A glutamate stands out in this site on quinol monooxygenase from an unclassified Rhizobium: it hydrogen-bonds to the starting nanobody, while the helices and strands around it offer mainly packing surface. All structures and changes in binding described here are computed, not measured.

Target sequence: MKRPYKFIVTIELVPGTRDEILARAPDVQARTRAETGCLSYDCFTCTDDPNRLVFVEAWRDETAYAEHLLQEHTQRFLEFYEPFHRSFIFETITADT

Starting nanobody: QVQLQESGGGLVQAGGSLRLSCAASGTISSFYGMGWYRQAPGKQREWVAGIFLYDLTLYADFVKGRFTISRDNAKNTVFLQMNSLKPEDTAVYYCNRVEYNDDLGDRPWGKGTQVTVSS

Predicted structure:
């Protein structure tokens, strides 16, 4: 049984850019969730830090995530997003089986 | 725009190892996948390995367990460690950006680096 590829990305934004990122989030979530290999894809805000975003993602496997990264809509979003983030922390999620 | 220079090839006996390097002349964003490809005489260029966002690595089945792709973002360099080499691995090796559309003909390619594995 293959294990899903799951991870959390915590992002620190450049101050003042949150609303521009959030304006695109519904479309990015809808397009990403429509990908065959996507199990879940959710963007979260922090209740008391306007410059923190969290993406929680689950993919059928690592290949499905690589295919996601090659999609035009993904590349457009990442190119748009790059100047608006200061840093990120990437953490994989391993479920006990 | 970005120029790619492959190095590290050579002649090696079967079972040997080589480490290939790919130097880029411009900035390579970590958001793009970078990959290694190879082309033997009379054959089409084929994908060997890729490294993607968050250092996710993927490999073609024919190199599984023998090759390791890595990168050094500070040096703008991608590597391919090739172990347990076989005569079938003989080819010119190239690096390039991995693309959604696998149209190999429309991309800039370096000169590549020759890997020759003798039996």
């Amino acid at each position: 049984m293959k294990r899903p590829y799951k991870f959390i990305v915590t992002i620190e934004l450049v101050p003042g850019t949150r609303d521009e990122i959030l304006a695109r989030a519904p479309d990015v979530q809808a397009r990403t969730r429509a990908e065959t290999g996507c199990l879940s894809y959710d963007c979260f805000t922090c209740t008391d830090d306007p410059n923190r975003l969290v993406f929680v993602e689950a993919w059928r496997d690592e290949t499905a995530y690589a295919e996601h990264l090659l999609q035009e809509h993904t590349q457009r979003f990442l190119e748009f997003y790059e100047p608006f983030h200061r840093s990120f922390i990437f953490e994989t999620i391993t479920a006990d089986t | 725009q970005v120029q790619l220079q492959e190095s590290g090839g050579g002649l090696v006996q079967a079972g040997g190892s080589l480490r290939l390097s790919c130097a880029a002349s411009g900035t390579i964003s970590s958001f793009y996948g970078m990959g290694w490809y190879r082309q033997a005489p009379g054959k089409q260029r084929e994908w060997v390995a890729g490294i993607f966002l968050y250092d996710l690595t993927l490999y073609a089945d024919f190199v599984k367990g023998r090759f390791t792709i890595s990168r050094d973002n500070a040096k703008n360099t991608v590597f391919l460690q090739m172990n347990s080499l076989k005569p079938e691995d003989t080819a010119v090796y190239y690096c390039n950006r991995v693309e959604y559309n696998d149209d190999l003909g429309d991309r800039p390619w370096g000169k590549g680096t020759q890997v020759t594995v003798s039996s």

Numbering runs sequentially along each chain, with no antibody scheme, making that glutamate target Glu79. Each variant is built on the current lead, initially the starting nanobody.

## Variant 1: S30K

Binder Ser30, in CDR1, has no steady target contact. The predicted verdict on S30K is a large loss. Lys30 reaches target Phe88, but binder Tyr54 loses target Phe7 and Val9, suggesting that the long side chain disturbs packing against the strands.

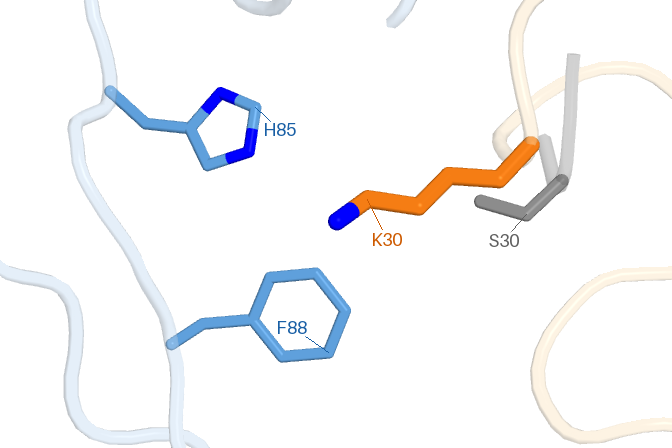
S30K is shown with target His85 and Phe88, the old side chain in gray, the new one in orange and target residues in blue. In every panel, a dashed line is a polar contact in that particular model; some don't hold up in repeat predictions, and the text doesn't count them.

## Variant 2: L56V

Binder Leu56, in CDR2, lies against target Glu62, Tyr65 and Ala66. With L56V, modelled binding is much weaker than the current lead's. Valine keeps these partners and adds target Tyr5, and binder Tyr100 gains hydrogen bonds. However, binder Tyr54 and Leu58 lose contacts, so the shorter, beta-branched side chain may seat CDR2 less well.

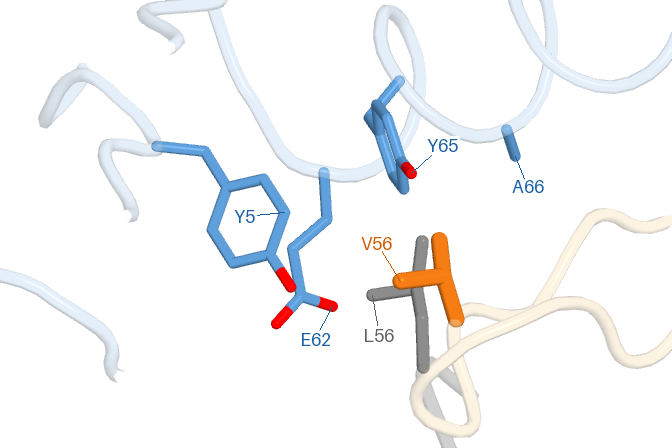
L56V is shown with target Tyr5, Glu62, Tyr65 and Ala66.

## Variant 3: S30K/Y32K

In CDR1, Ser30 has no regular partner and Tyr32 hydrogen-bonds to target Glu79. Computed against the current lead, S30K/Y32K is negative for binding. Lys30 meets target His85 and Phe88, while Lys32 forms a salt bridge with Glu79 and a hydrogen bond to target Gln75. The loss is smaller than with S30K alone, so Lys32 may partly compensate.

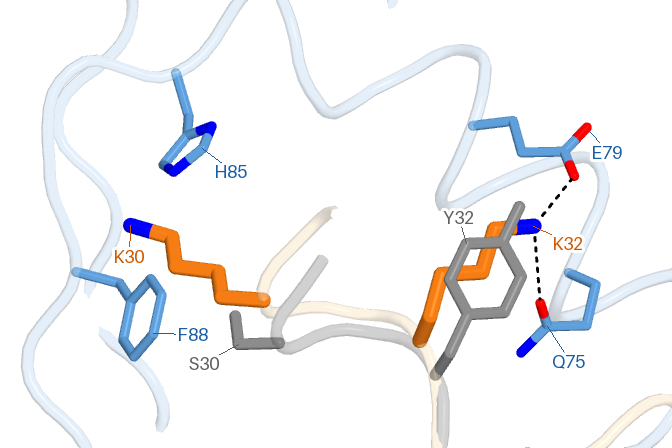
S30K/Y32K is shown with target Gln75, Glu79, His85 and Phe88.

## Variant 4: Y54L/V98W

CDR2's Tyr54 nestles among target Phe7, Val9, Tyr65, Phe88 and Phe90, and CDR3's Val98 touches target Leu70. Predicted affinity falls sharply with Y54L/V98W, and no reliable pose emerges. Leucine may underfill the aromatic patch, or tryptophan may crowd the helix.

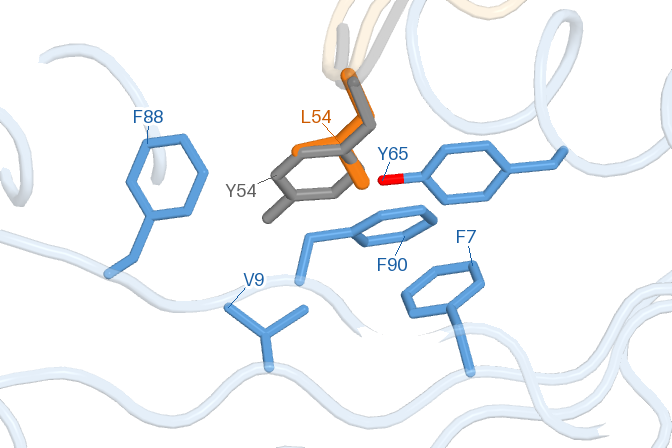
Y54L is laid onto the earlier design's pose, with target Phe7, Val9, Tyr65, Phe88 and Phe90.

## Variant 5: Y100K

Binder Tyr100, in CDR3, rests on target Leu70 and Gln71. With Y100K, binding is expected to improve, and this variant becomes the current lead. Lys100 keeps the Leu70 contact and hydrogen-bonds to Gln71. Its hydrocarbon stem and polar tip plausibly suit these adjacent nonpolar and polar partners.

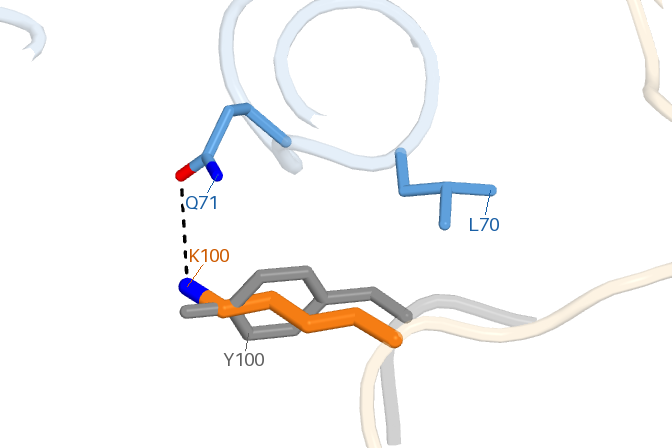
Y100K is shown with target Leu70 and Gln71.

## Variant 6: F52Y

Binder Phe52, in CDR2, covers target Ala66 and Leu69. The computed verdict on F52Y is neutral, and the current lead stays. Tyrosine touches the same residues, suggesting that the ring does the work and the hydroxyl adds little.

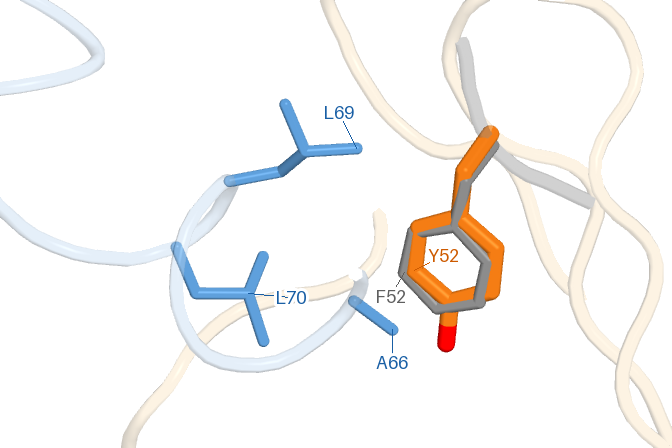
F52Y is shown with target Ala66, Leu69 and Leu70.

## Variant 7: F31L/Y54R

CDR1's Phe31 contacts target Leu78, Tyr81 and Glu82, while binder Tyr54 occupies the aromatic patch. F31L/Y54R is predicted to bind far more weakly than the current lead, and its placement is uncertain. Removing both rings and putting a charge against a nonpolar surface could each contribute.

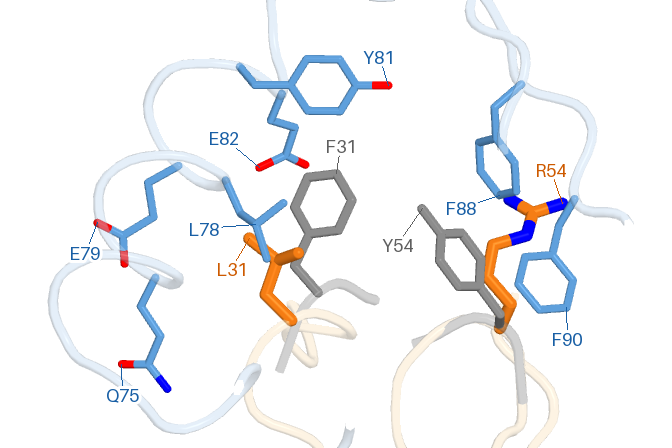
F31L/Y54R is laid onto the earlier design's pose, with target residues including Leu78, Tyr81, Phe88 and Phe90.

## Variant 8: F31Y/F52Y/Y54R

Binder Phe31 and Phe52 lie on the target's helices, and Tyr54 in its aromatic patch. The computed effect of F31Y/F52Y/Y54R on binding is strongly negative. Tyr31 hydrogen-bonds to target Glu82 but leaves Leu78 and Tyr81, Tyr52 loses target Leu69, and Arg54 retains only target Val9 and Phe90. Since F52Y alone is neutral, the other substitutions are likelier causes.

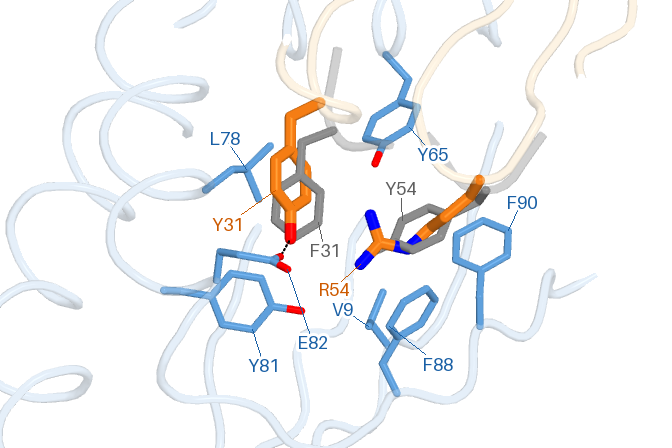
F31Y/Y54R is shown with target residues including Val9, Leu78, Glu82 and Phe90.

## Variant 9: L58F

In the current lead, CDR2's Leu58 touches target Glu62. Predicted affinity drops steeply with L58F. Phe58 adds target Thr63 and Ala66, and other CDR2 residues also gain packing, so the contacts do not explain the loss.

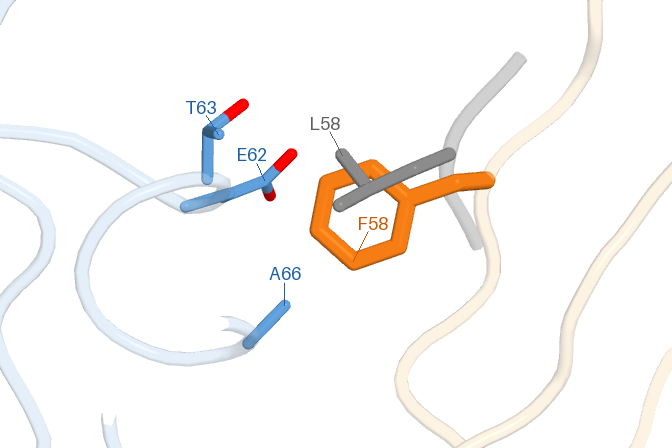
L58F is shown with target Glu62, Thr63 and Ala66.

## Variant 10: Y32K/F52T/L53Q

Binder Tyr32 hydrogen-bonds to target Glu79, while CDR2's Phe52 and Leu53 share target Leu69, with Phe52 also on target Ala66. For Y32K/F52T/L53Q, binding is expected to deteriorate greatly, and the complex has no dependable arrangement. The polar CDR2 substitutions probably strip hydrophobic cover from Leu69, though neither is tested alone.

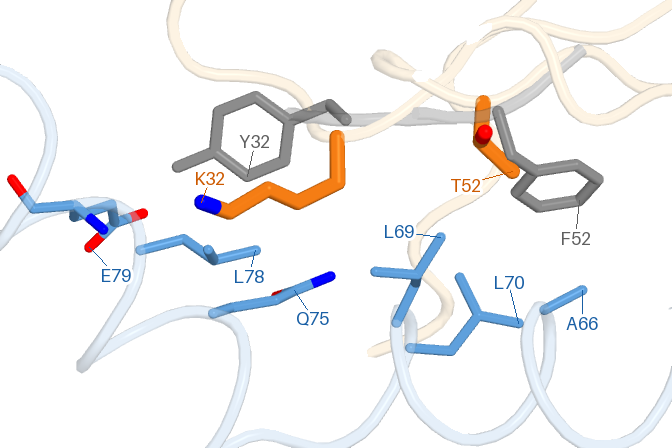
Y32K/F52T is laid onto the earlier design's pose, with target residues including Ala66, Leu69, Gln75 and Glu79.

## Variant 11: G33P/F52Y

CDR1's Gly33 makes no lasting contact, and binder Phe52 sits on target Ala66 and Leu69. The predicted verdict on G33P/F52Y is a gain, and both substitutions enter the current lead. Pro33 meets target Leu70, Tyr52 keeps the ring's contacts, and binder Leu53 gains target Leu78. With F52Y neutral alone, proline probably supplies the benefit, adding nonpolar surface and perhaps stiffening the loop.

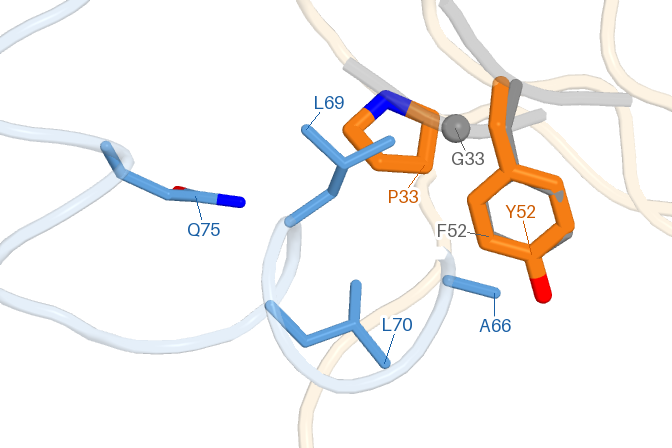
G33P/F52Y is shown with target Ala66, Leu69, Leu70 and Gln75.

## Variant 12: L53P

Binder Leu53 now spans target Leu69 and Leu78. Modelled binding of L53P is much weaker than the current lead's. Pro53 keeps only Leu69, and binder Tyr54 and Leu56 lose target Tyr65 and Tyr5, respectively. Proline's restricted backbone may distort this stretch of CDR2.

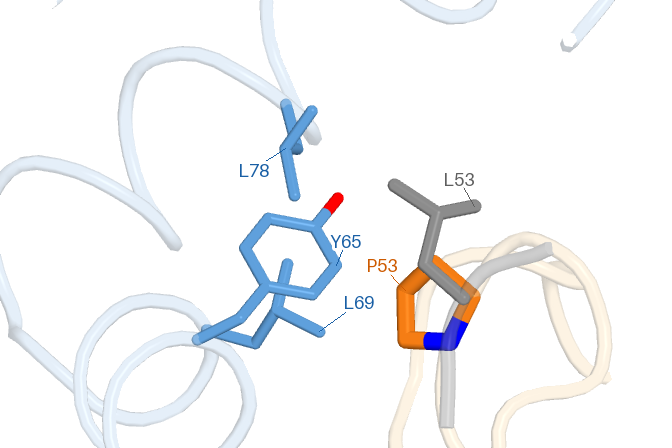
L53P is shown with target Tyr65, Leu69 and Leu78.

## Variant 13: Y54E/L56I

Binder Tyr54 contacts target Val9, Tyr65, Phe88 and Phe90, and binder Leu56 touches target Tyr5 and Glu62. Y54E/L56I computes as strongly negative for binding, without a trustworthy pose. A carboxylate probably fits the hydrophobic patch poorly, and isoleucine repeats the beta-branching of L56V.

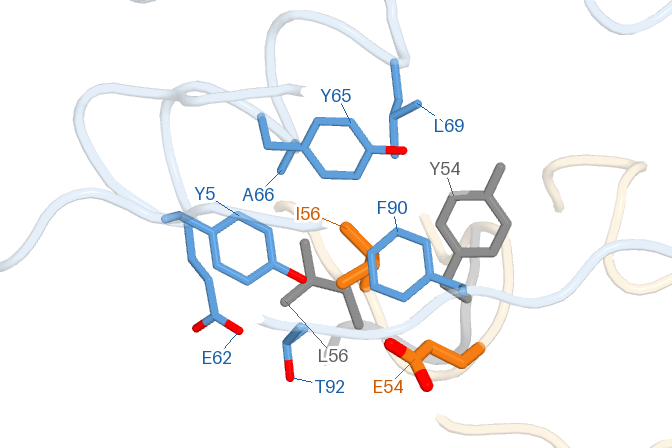
Y54E/L56I is shown with target residues including Tyr5, Glu62, Tyr65 and Phe90.

## Variant 14: L53I/Y54E

Binder Leu53 lies on target Leu69 and Leu78, beside binder Tyr54 in the aromatic patch. Predicted affinity decreases greatly with L53I/Y54E. Ile53 trades Leu78 for target Tyr65 and Phe88, while Glu54 holds only target Phe88 and Phe90. Exchanging a ring for a charge is again a likely cause, though not an isolated one.

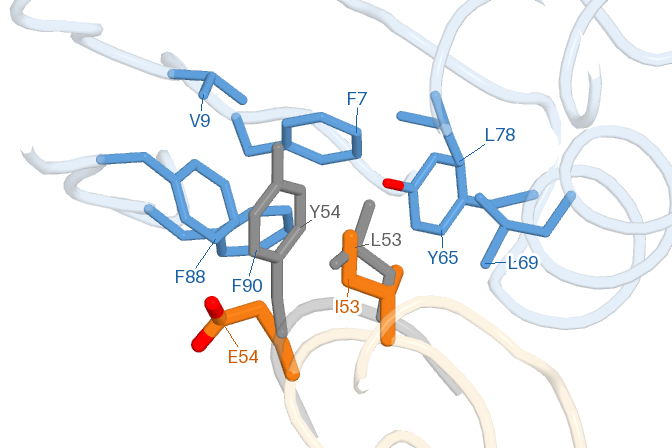
L53I/Y54E is shown with target residues including Tyr65, Leu69, Phe88 and Phe90.

## Variant 15: Y32K/E99V/D106K

Binder Tyr32 rests against target Glu79 and hydrogen-bonds to it. In CDR3, Glu99 grazes target Leu70 and Asp106 has no stable partner. With Y32K/E99V/D106K, binding is expected to improve, and all three join the current lead. Lys32 forms a salt bridge with Glu79, and both it and the backbone of binder Phe31 hydrogen-bond to target Gln75. Val99 and Lys106 add no contacts, but a more positive binder may suit this acidic site. The contributions cannot be separated.

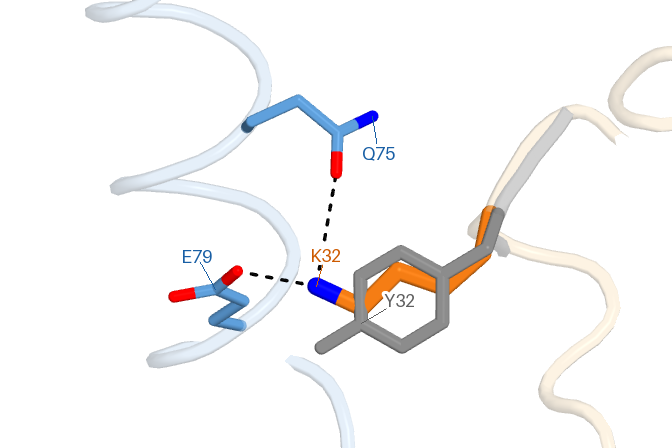
Y32K is shown with target Gln75 and Glu79.

## Variant 16: S29W/P33N

In CDR1, Ser29 hydrogen-bonds to target Glu82 and Pro33 leans on target Leu70. The modelled verdict on S29W/P33N is a loss. Asn33 still reaches Leu70, but Trp29 finds no steady partner, and the hydrogen bonds to target Gln75 disappear. Either substitution could be unsettling the loop.

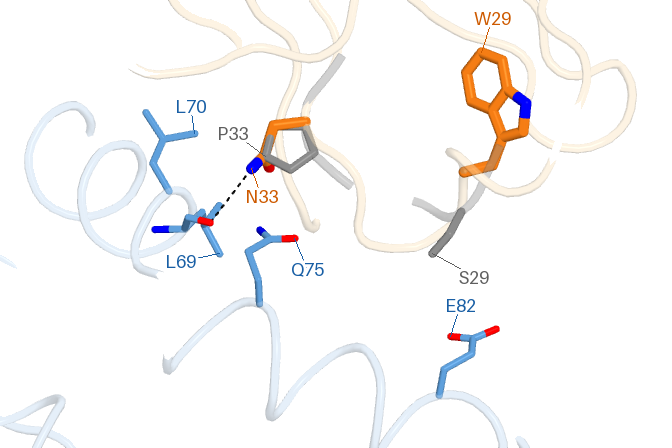
S29W/P33N is shown with target Leu69, Leu70, Gln75 and Glu82.

## Variant 17: F31I

Binder Phe31 lies against target Leu78, Tyr81, Glu82 and His85, its backbone hydrogen-bonded to Gln75. Predicted binding of F31I is on par with that of the current lead, which stays. Ile31 keeps the backbone bond and touches target Leu78 and Glu79, so a ring appears dispensable here.

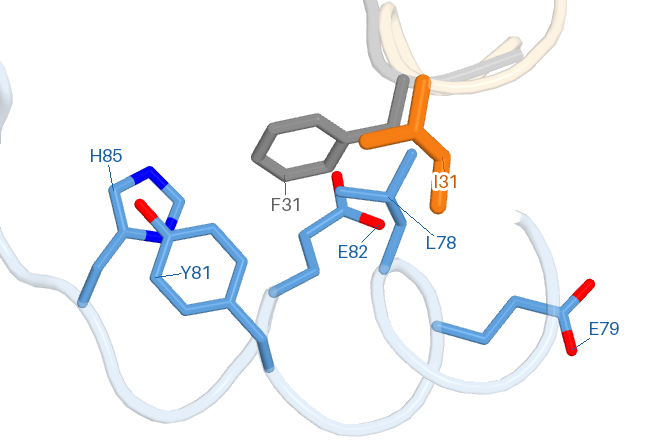
F31I is shown with target Leu78, Glu79, Tyr81, Glu82 and His85.

## Variant 18: F31W/P33W/L58M

Binder Phe31 covers the surface around target Leu78, while binder Pro33 and Leu58 touch target Leu70 and Glu62, respectively. The computed outcome of F31W/P33W/L58M is strongly negative for binding. The nanobody shifts: Trp31 disengages, Trp33 moves to target Gln75, Leu78 and Glu79, and Met58 extends toward target Leu69. The bulky tryptophans may not fit the earlier pose.

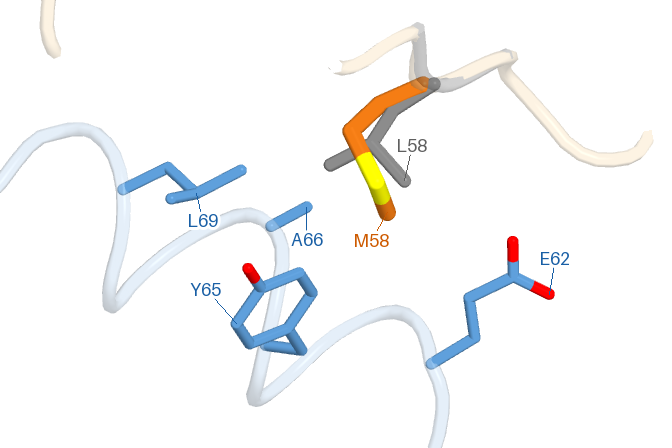
L58M is shown with target Glu62, Tyr65, Ala66 and Leu69, the old binder laid onto the new pose.

## Variant 19: L104I/G105D/R107L

CDR3's Leu104, Gly105 and Arg107 make no persistent target contact. Predicted affinity is maintained with L104I/G105D/R107L, and the current lead stays. Binder Phe31 loses its backbone hydrogen bond, but the new residues remain off the interface, which probably explains the tolerance.

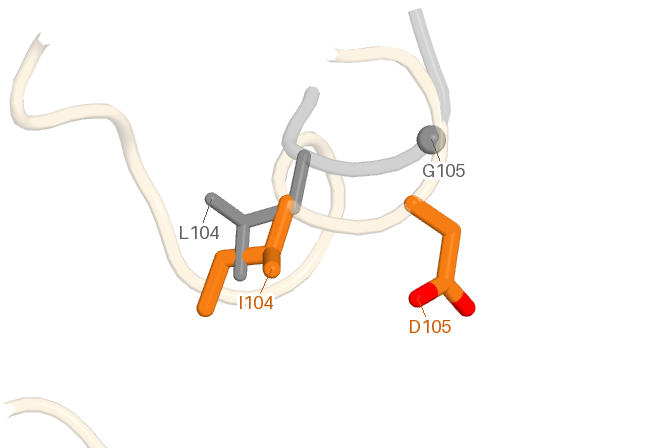
L104I/G105D is shown with no target residue close enough to draw.

## What the target wants

The best design is variant 15, carrying Y32K/G33P/F52Y/E99V/Y100K/D106K. It is predicted to bind far better than the starting nanobody, with a confidently modelled interface.

Final sequence: QVQLQESGGGLVQAGGSLRLSCAASGTISSFKPMGWYRQAPGKQREWVAGIYLYDLTLYADFVKGRFTISRDNAKNTVFLQMNSLKPEDTAVYYCNRVVKNDDLGKRPWGKGTQVTVSS

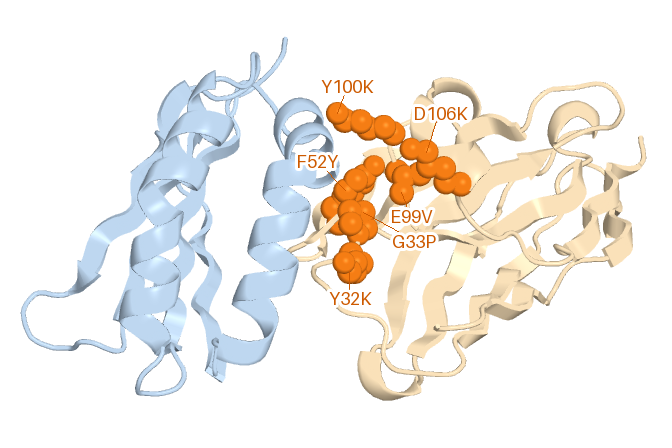
The final complex is shown with the target in pale blue, the binder in pale orange and side chains that differ from the start as orange spheres.

The predictions favor a hydrophobic CDR2, with binder Tyr54 among target Phe7, Val9, Tyr65, Phe88 and Phe90. Every variant replacing it fares far worse, although none changes it alone. Around it, they favor phenylalanine or tyrosine at binder position 52 and leucines at 53, 56 and 58.

Along the helices, the favored binder has a hydrophobic residue at 31, Pro33 and Val98 against target Leu70, and polar side chains with matching partners: Ser29 for target Glu82, Lys32 for target Gln75 and Glu79, and Lys100 for target Gln71.

The predictions argue against lysine at binder position 30, proline at 53, valine at 56 and phenylalanine at 58. On the less direct evidence of combined substitutions, they also disfavor charge at 54 and tryptophans in CDR1.